# Side-chain replacements in a nanobody against 2-hydroxychromene-2-carboxylate isomerase

Target, an alphaproteobacterial 2-hydroxychromene-2-carboxylate isomerase: MRKQVDLWLDLRSPFSYLAKDPAYDLERDFEVELRLRPFALNIAGAVNLSDPEAIARGMRKIKYFYVDARRFANQRGITLLGPKKIFDQTLVHLAWLYADKSGHGRALIDLAYPRFFKREIDYEDRAAVMGLLTDAGVDTAGFDAFAATEGPAELKRHQQEAEEQGVFAVPTFVVDGELFWGQDRIDFVRAKLAA

Starting nanobody, numbered sequentially: QVQLVESGGGLVQAGGSLRLSCAASGFTFNGLAMYWYRQAPGKEREWVAAIDLLEGSTRYADSVKGRFTISRDNAKNTVYLQMNSLKPEDTAVYYCNVIVFIADFNVKDYWGQGTQVTVSA

In silico complex, binder last:
Amino acid sequence: MRKQVDLWLDLRSPFSYLAKDPAYDLERDFEVELRLRPFALNIAGAVNLSDPEAIARGMRKIKYFYVDARRFANQRGITLLGPKKIFDQTLVHLAWLYADKSGHGRALIDLAYPRFFKREIDYEDRAAVMGLLTDAGVDTAGFDAFAATEGPAELKRHQQEAEEQGVFAVPTFVVDGELFWGQDRIDFVRAKLAA
Amino acid sequence: QVQLVESGGGLVQAGGSLRLSCAASGFTFNGLAMYWYRQAPGKEREWVAAIDLLEGSTRYADSVKGRFTISRDNAKNTVYLQMNSLKPEDTAVYYCNVIVFIADFNVKDYWGQGTQVTVSA
């Protein structure tokens, strides 16, 4: 019986990007089913918008996250450019869910992360996201209908399930109800799976 | 470069209404939040209202809560302050302020020149 490992990711998160490929190794090394699931970081909620100083403090913290993520990324030859704006993730996460229905979810993720962190894709541009789906091998004919009908409810259900599991940030691994937050916690995930 | 232009000020009788506008321009405008402040003669500048430009949530100073409403029109890059039930104590120069996202998570704030609101008894 294969143990389930949930990995909660946001396609805008540099640490989620760093966690992705090492997480794939869990399926190689253990009898597990790895499920990559969307979680939306609330970047705006991380700061008190009635207080300009709170915004400044929040941005300093996020800048540090990029400095730290680059320490790991540089060792692996991964490019992590900071974004030119705060992108909304909804459309590209809907595309991820849609791709996943035909088994192309990982293909989409594997294209999205490097393009985003090289500033090569605008997650808010429909044509760009449709191109991402096409490049991932997805038949895009039903995407607009999905995004207008069942997709938003499905995305909301993922968000609710993450919160019920206690997920507050990404990347987060969940194994047997136990949370491991951070791309640098995968050795603890491995230890749990080996026990 | 971001430029802010306030408009809509003027003279109004107590109990009246005014709608202030703050129009933002600049080809790389990435606003995070916009604020209204006011400064009465001989007093310090005080915060009045705030709007989150990402999610749209709003906050107000206690002195204006229930009377003033901040809103936005994303298509016009404009934020409004609807001021109802105006009192002589609301007389001030009203300024808009925006905090703008700069690449690599730097921020910069910009201020408008102000628009006068005068409320007569």

The target site combines helical residues, including I55, M59, I62, K63 and Y66, with loops spanning L49–D51 and P83–I86. All structures and binding effects here are computed, and none is measured. Replacements are always in the nanobody, and the starting design is the first lead.

## Y35F/L54T/F101D/A103Y

Y35 (CDR1) hydrogen-bonds to the target's L49 backbone, and L54 (CDR2) touches target I86. In CDR3, F101 lies against target M59 and P83–I86, which A103 only skirts. How does replacing all four fare?

Result: The candidate scores far below the current lead, with no reliable pose. Removing a hydrogen-bonding hydroxyl and putting charge on a greasy patch are both plausible causes.

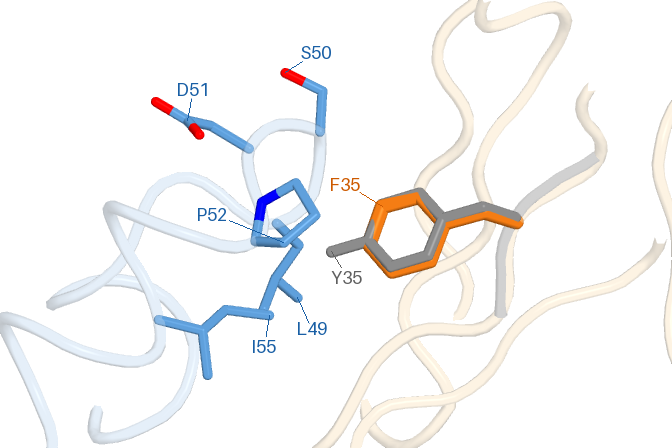
Y35F overlaid on the earlier pose near target L49–P52, with the old side chain gray, the new orange and target residues blue. Throughout, dashed lines are the polar contacts of just the one model drawn; only those that persist from model to model count as bonds in the text.

## Y35R

Besides bonding to L49, Y35 rests on target S50 and P52. Can arginine stand in?

Result: The calculation disfavors it. R35 keeps only P52, while nanobody R59 trades its hydrogen bond to target S50 for a salt bridge with D51. The lost hydrogen bonds probably matter.

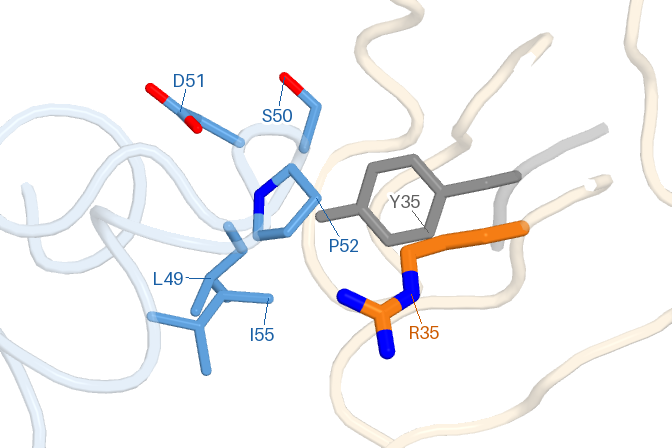
Y35R beside target L49, S50 and P52.

## L54F/F101M/A103H/D104N

L54, F101 and A103 meet the target's P83–I86 loop, and D104 (CDR3) forms a salt bridge with target R119. What follows from changing them together?

Result: The candidate is far inferior by the score and cannot be placed confidently. Losing the F101 ring may contribute, but no replacement is isolated.

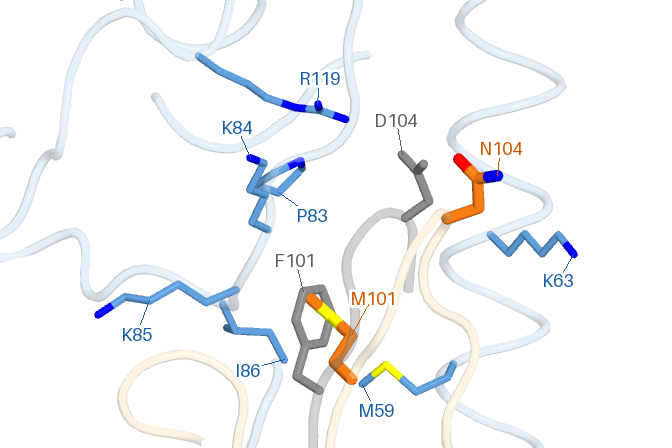
F101M and D104N near target M59, P83–I86 and R119.

## E55G

E55 (CDR2) leans on target A44. What happens without its side chain?

Result: Predicted binding diminishes sharply, and no dependable pose emerges. That small contact hardly explains so much; glycine may also loosen CDR2.

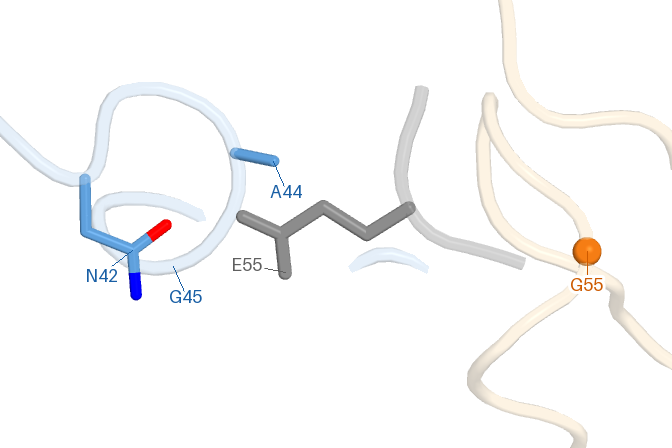
E55G overlaid on the earlier pose near target N42, A44 and G45.

## L32V/Y35N/F105R/V107A

In CDR1, L32 grazes target L49 and I86, and Y35 bonds to L49. In CDR3, F105 contacts target M59, I62, K63, Y66 and P83, while V107 touches M59. How does this combination compare?

Result: It is strongly disfavored by the calculation, and its placement is uncertain. Three side chains shrink and a charge enters a largely hydrophobic patch, so several causes are possible.

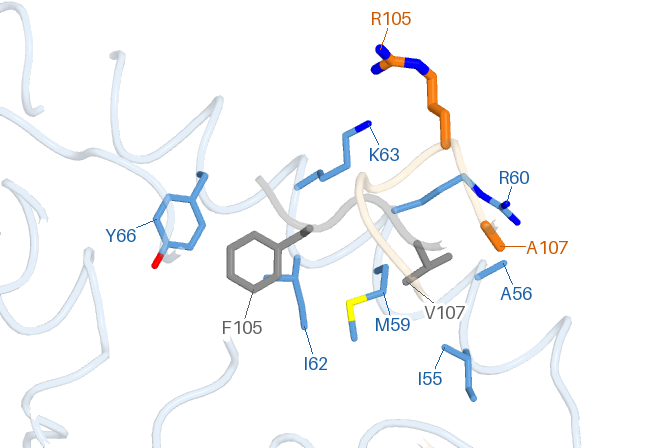
F105R and V107A overlaid on the earlier pose near target M59, I62, K63 and Y66.

## F105W

F105 sits between the target's M59–Y66 helix segment and P83. What does a larger ring do there?

Result: Tryptophan is predicted to boost binding, and this becomes the current lead. W105 keeps those partners and adds target I43 and I86, which nanobody L32 now also contacts. The indole probably fills the hydrophobic space more completely.

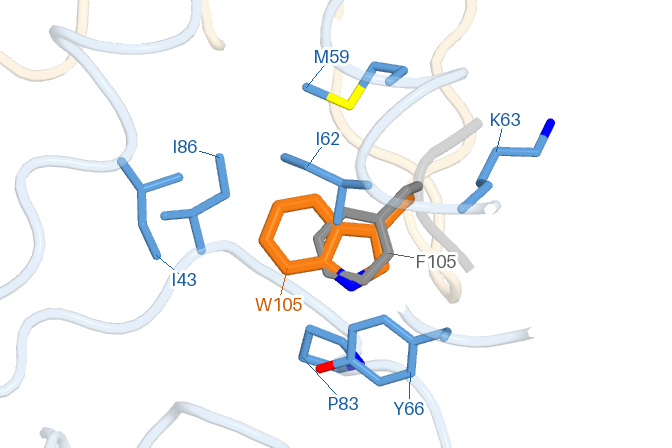
F105W among target I43, M59, I62, Y66, P83 and I86.

## V107Y

V107 touches only target M59. How does tyrosine compare?

Result: The candidate scores above the current lead and replaces it. Y107 covers target I55, A56 and M59, and nanobody framework residue W47 gains contact with target P52. The ring likely buries helix surface beyond valine's reach.

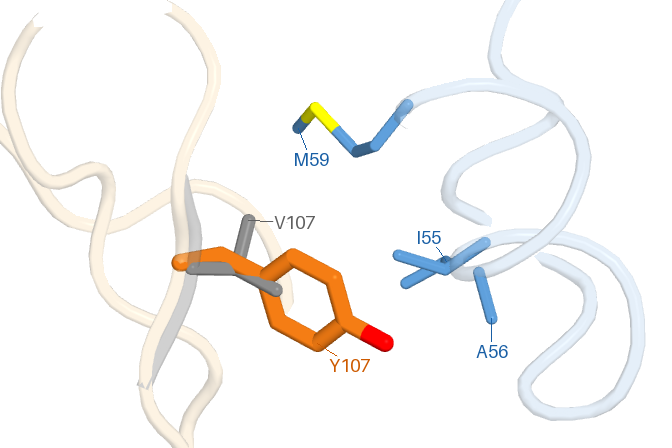
V107Y against target I55, A56 and M59.

## E55G/S57G/A103E/D104G

In CDR2, E55 touches target A44 and S57 brushes S50. A103 now meets target K84, while D104 hydrogen-bonds to the G82 and P83 backbone and pairs with R119. What do three glycines and a glutamate do?

Result: The set is predicted to be highly deleterious, leaving no trustworthy pose. E55G, already costly alone, could be enough to explain this.

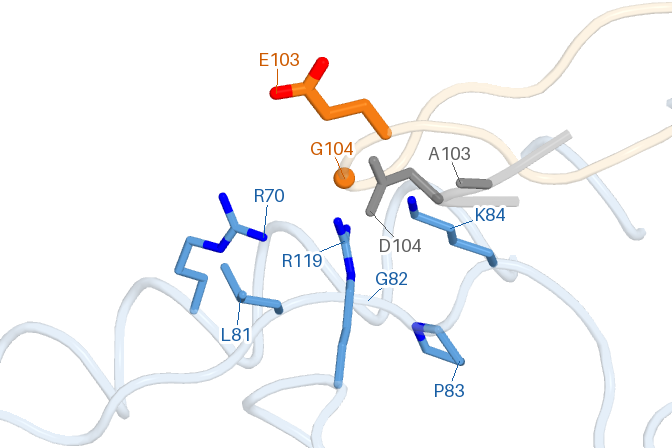
D104G and A103E near target G82–K84 and R119.

## F29S/N30Q/I99L/D104G

F29 and N30 (CDR1) lightly brush target K85, I99 (CDR3) touches I55, and D104 holds its bonds to G82, P83 and R119. What is the net effect of replacing them?

Result: The calculation favors this candidate, which becomes the current lead. Q30 contacts target K85 and I86 and hydrogen-bonds to the I86 backbone. L99 retains I55, and S29 has no steady partner. The D104 bonds disappear, as do the contacts of nanobody A33 with L49, F101 with P83 and W105 with K63. Glutamine's reach may outweigh these losses, though credit belongs to the set.

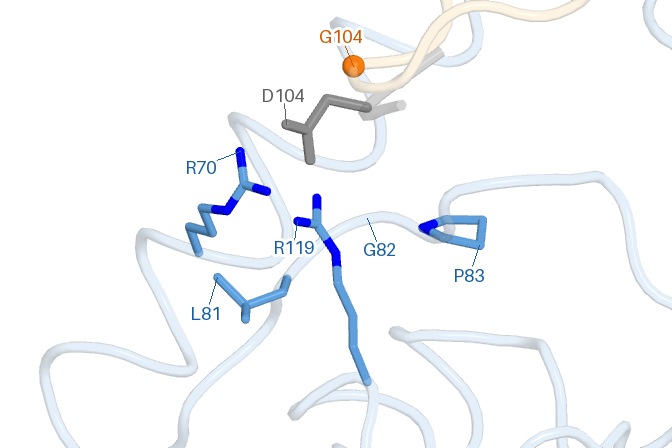
D104G beside target G82, P83 and R119.

## R59Y

R59 (CDR2) lies against target S50 and now forms a salt bridge with D51. Can tyrosine take its place?

Result: Y59 is inferior by the score. It keeps only S50, and nanobody A50 and D52 lose their contacts with the same loop. The charge pair likely helps seat CDR2.

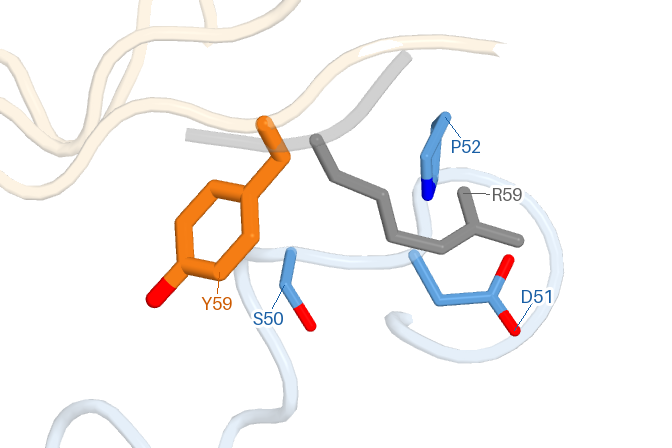
R59Y beside target S50, D51 and P52.

## L32I

L32 bridges target L49 and I86. Does moving its branch point matter?

Result: The replacement is predicted to be neutral, so the current lead stays. I32 keeps L49 but loses I86, while nanobody F101 gains target M59, perhaps compensating.

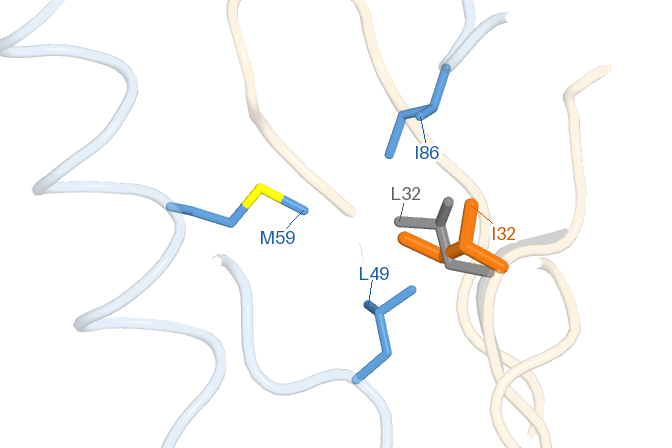
L32I near target L49, M59 and I86.

## L54R

L54 now touches target A44, L49 and I86. How does arginine fare there?

Result: It scores below the current lead. R54 retains only I86 and approaches target R12, so lost hydrophobic contact and charge repulsion probably both contribute.

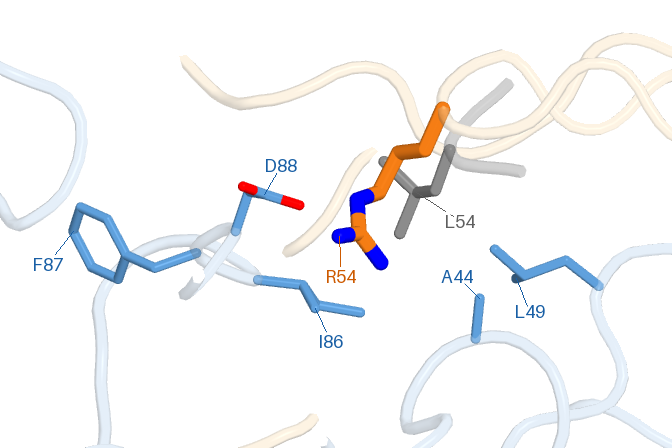
L54R near target A44, L49 and I86.

## Y35H/D52E/L54F/G104Y

Y35, D52 (CDR2) and L54 all meet target L49, while G104 skims K63 and P83. What comes of these four replacements?

Result: Predicted binding diminishes greatly. H35 lacks the L49 hydrogen bond, and nanobody Q30 loses its hold on target K85 and I86. E52 and F54 keep their partners, and Y104 adds little. New contacts of S29 with K85 and W105 with K63 apparently cannot offset two lost hydrogen bonds.

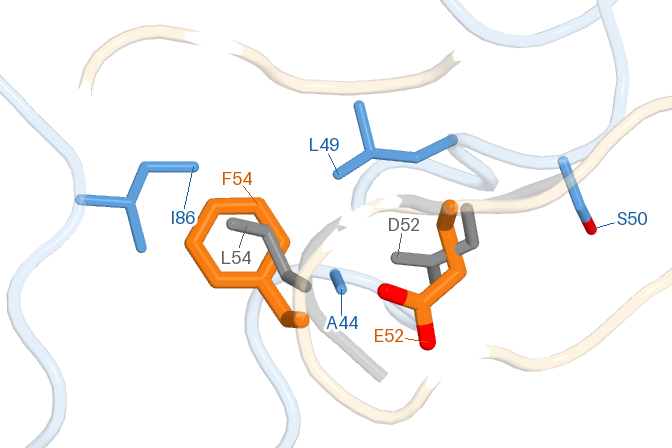
L54F and D52E near target A44, L49, S50 and I86.

## Q30N/I102L/W105F/K108E

Q30 bonds to target I86 and W105 fills the space beside I43, while I102 and K108 (CDR3) have no steady partners. How does this set perform?

Result: The calculation disfavors it. N30 merely grazes target K85, which S29 now contacts, and F105 regains K63 but loses I43 and I86. L102 and E108 remain unengaged. The shorter reach at 30 and 105 is the likely cause.

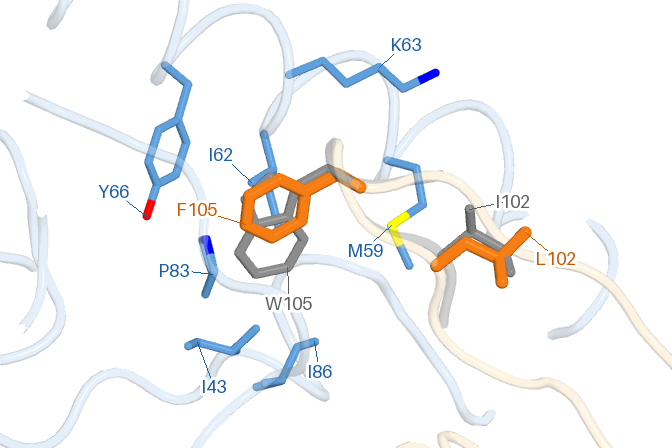
W105F and I102L, with target I43, M59, I62, Y66 and I86.

## L32K

L32 sits between target L49 and I86. What does lysine do here?

Result: The candidate scores far below the current lead and has no convincing pose. Burying a charge between hydrophobic residues is probably costly.

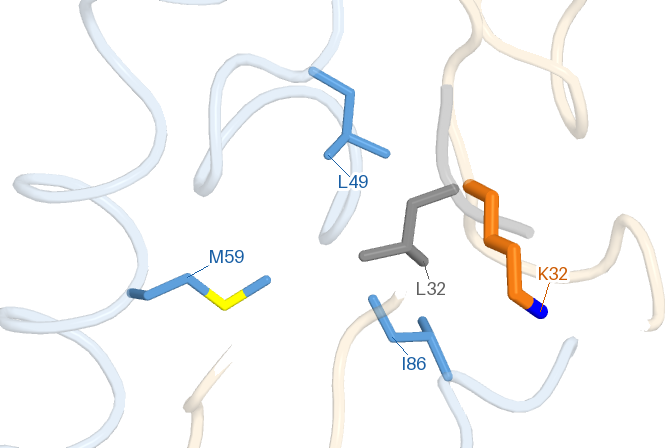
L32K overlaid on the earlier pose near target L49, M59 and I86.

## What this target wants

The best design carries F29S/N30Q/I99L/D104G/F105W/V107Y and scores far above the start, with a confidently predicted interface.

Final sequence: QVQLVESGGGLVQAGGSLRLSCAASGFTSQGLAMYWYRQAPGKEREWVAAIDLLEGSTRYADSVKGRFTISRDNAKNTVYLQMNSLKPEDTAVYYCNVLVFIAGWNYKDYWGQGTQVTVSA

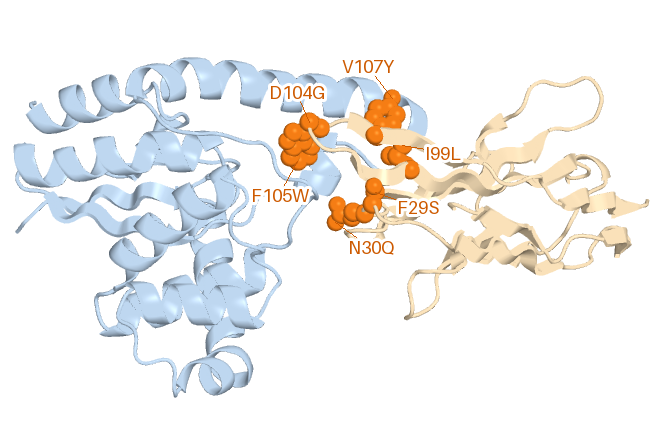
The final complex, with the target pale blue, the nanobody pale orange and side chains changed from the start as orange spheres.

The predictions favor large aromatics in CDR3: tryptophan at 105 between the target's helices and I86, and tyrosine at 107 over I55, A56 and M59. They favor uncharged, hydrophobic side chains at 32 and 54, facing target L49 and I86. F101 also lines the K84–I86 loop, though it is never tested alone.

Around this core, the favored polar partners are Y35 for the target's L49 backbone, R59 for D51 and, with less direct evidence, Q30 for the I86 backbone. N106 hydrogen-bonds to target K63 but is untested, and the D104 salt bridge appears dispensable in the final context. The calculations argue against positive charge at 32, 35 or 54, glycine at 55, and tyrosine in place of R59.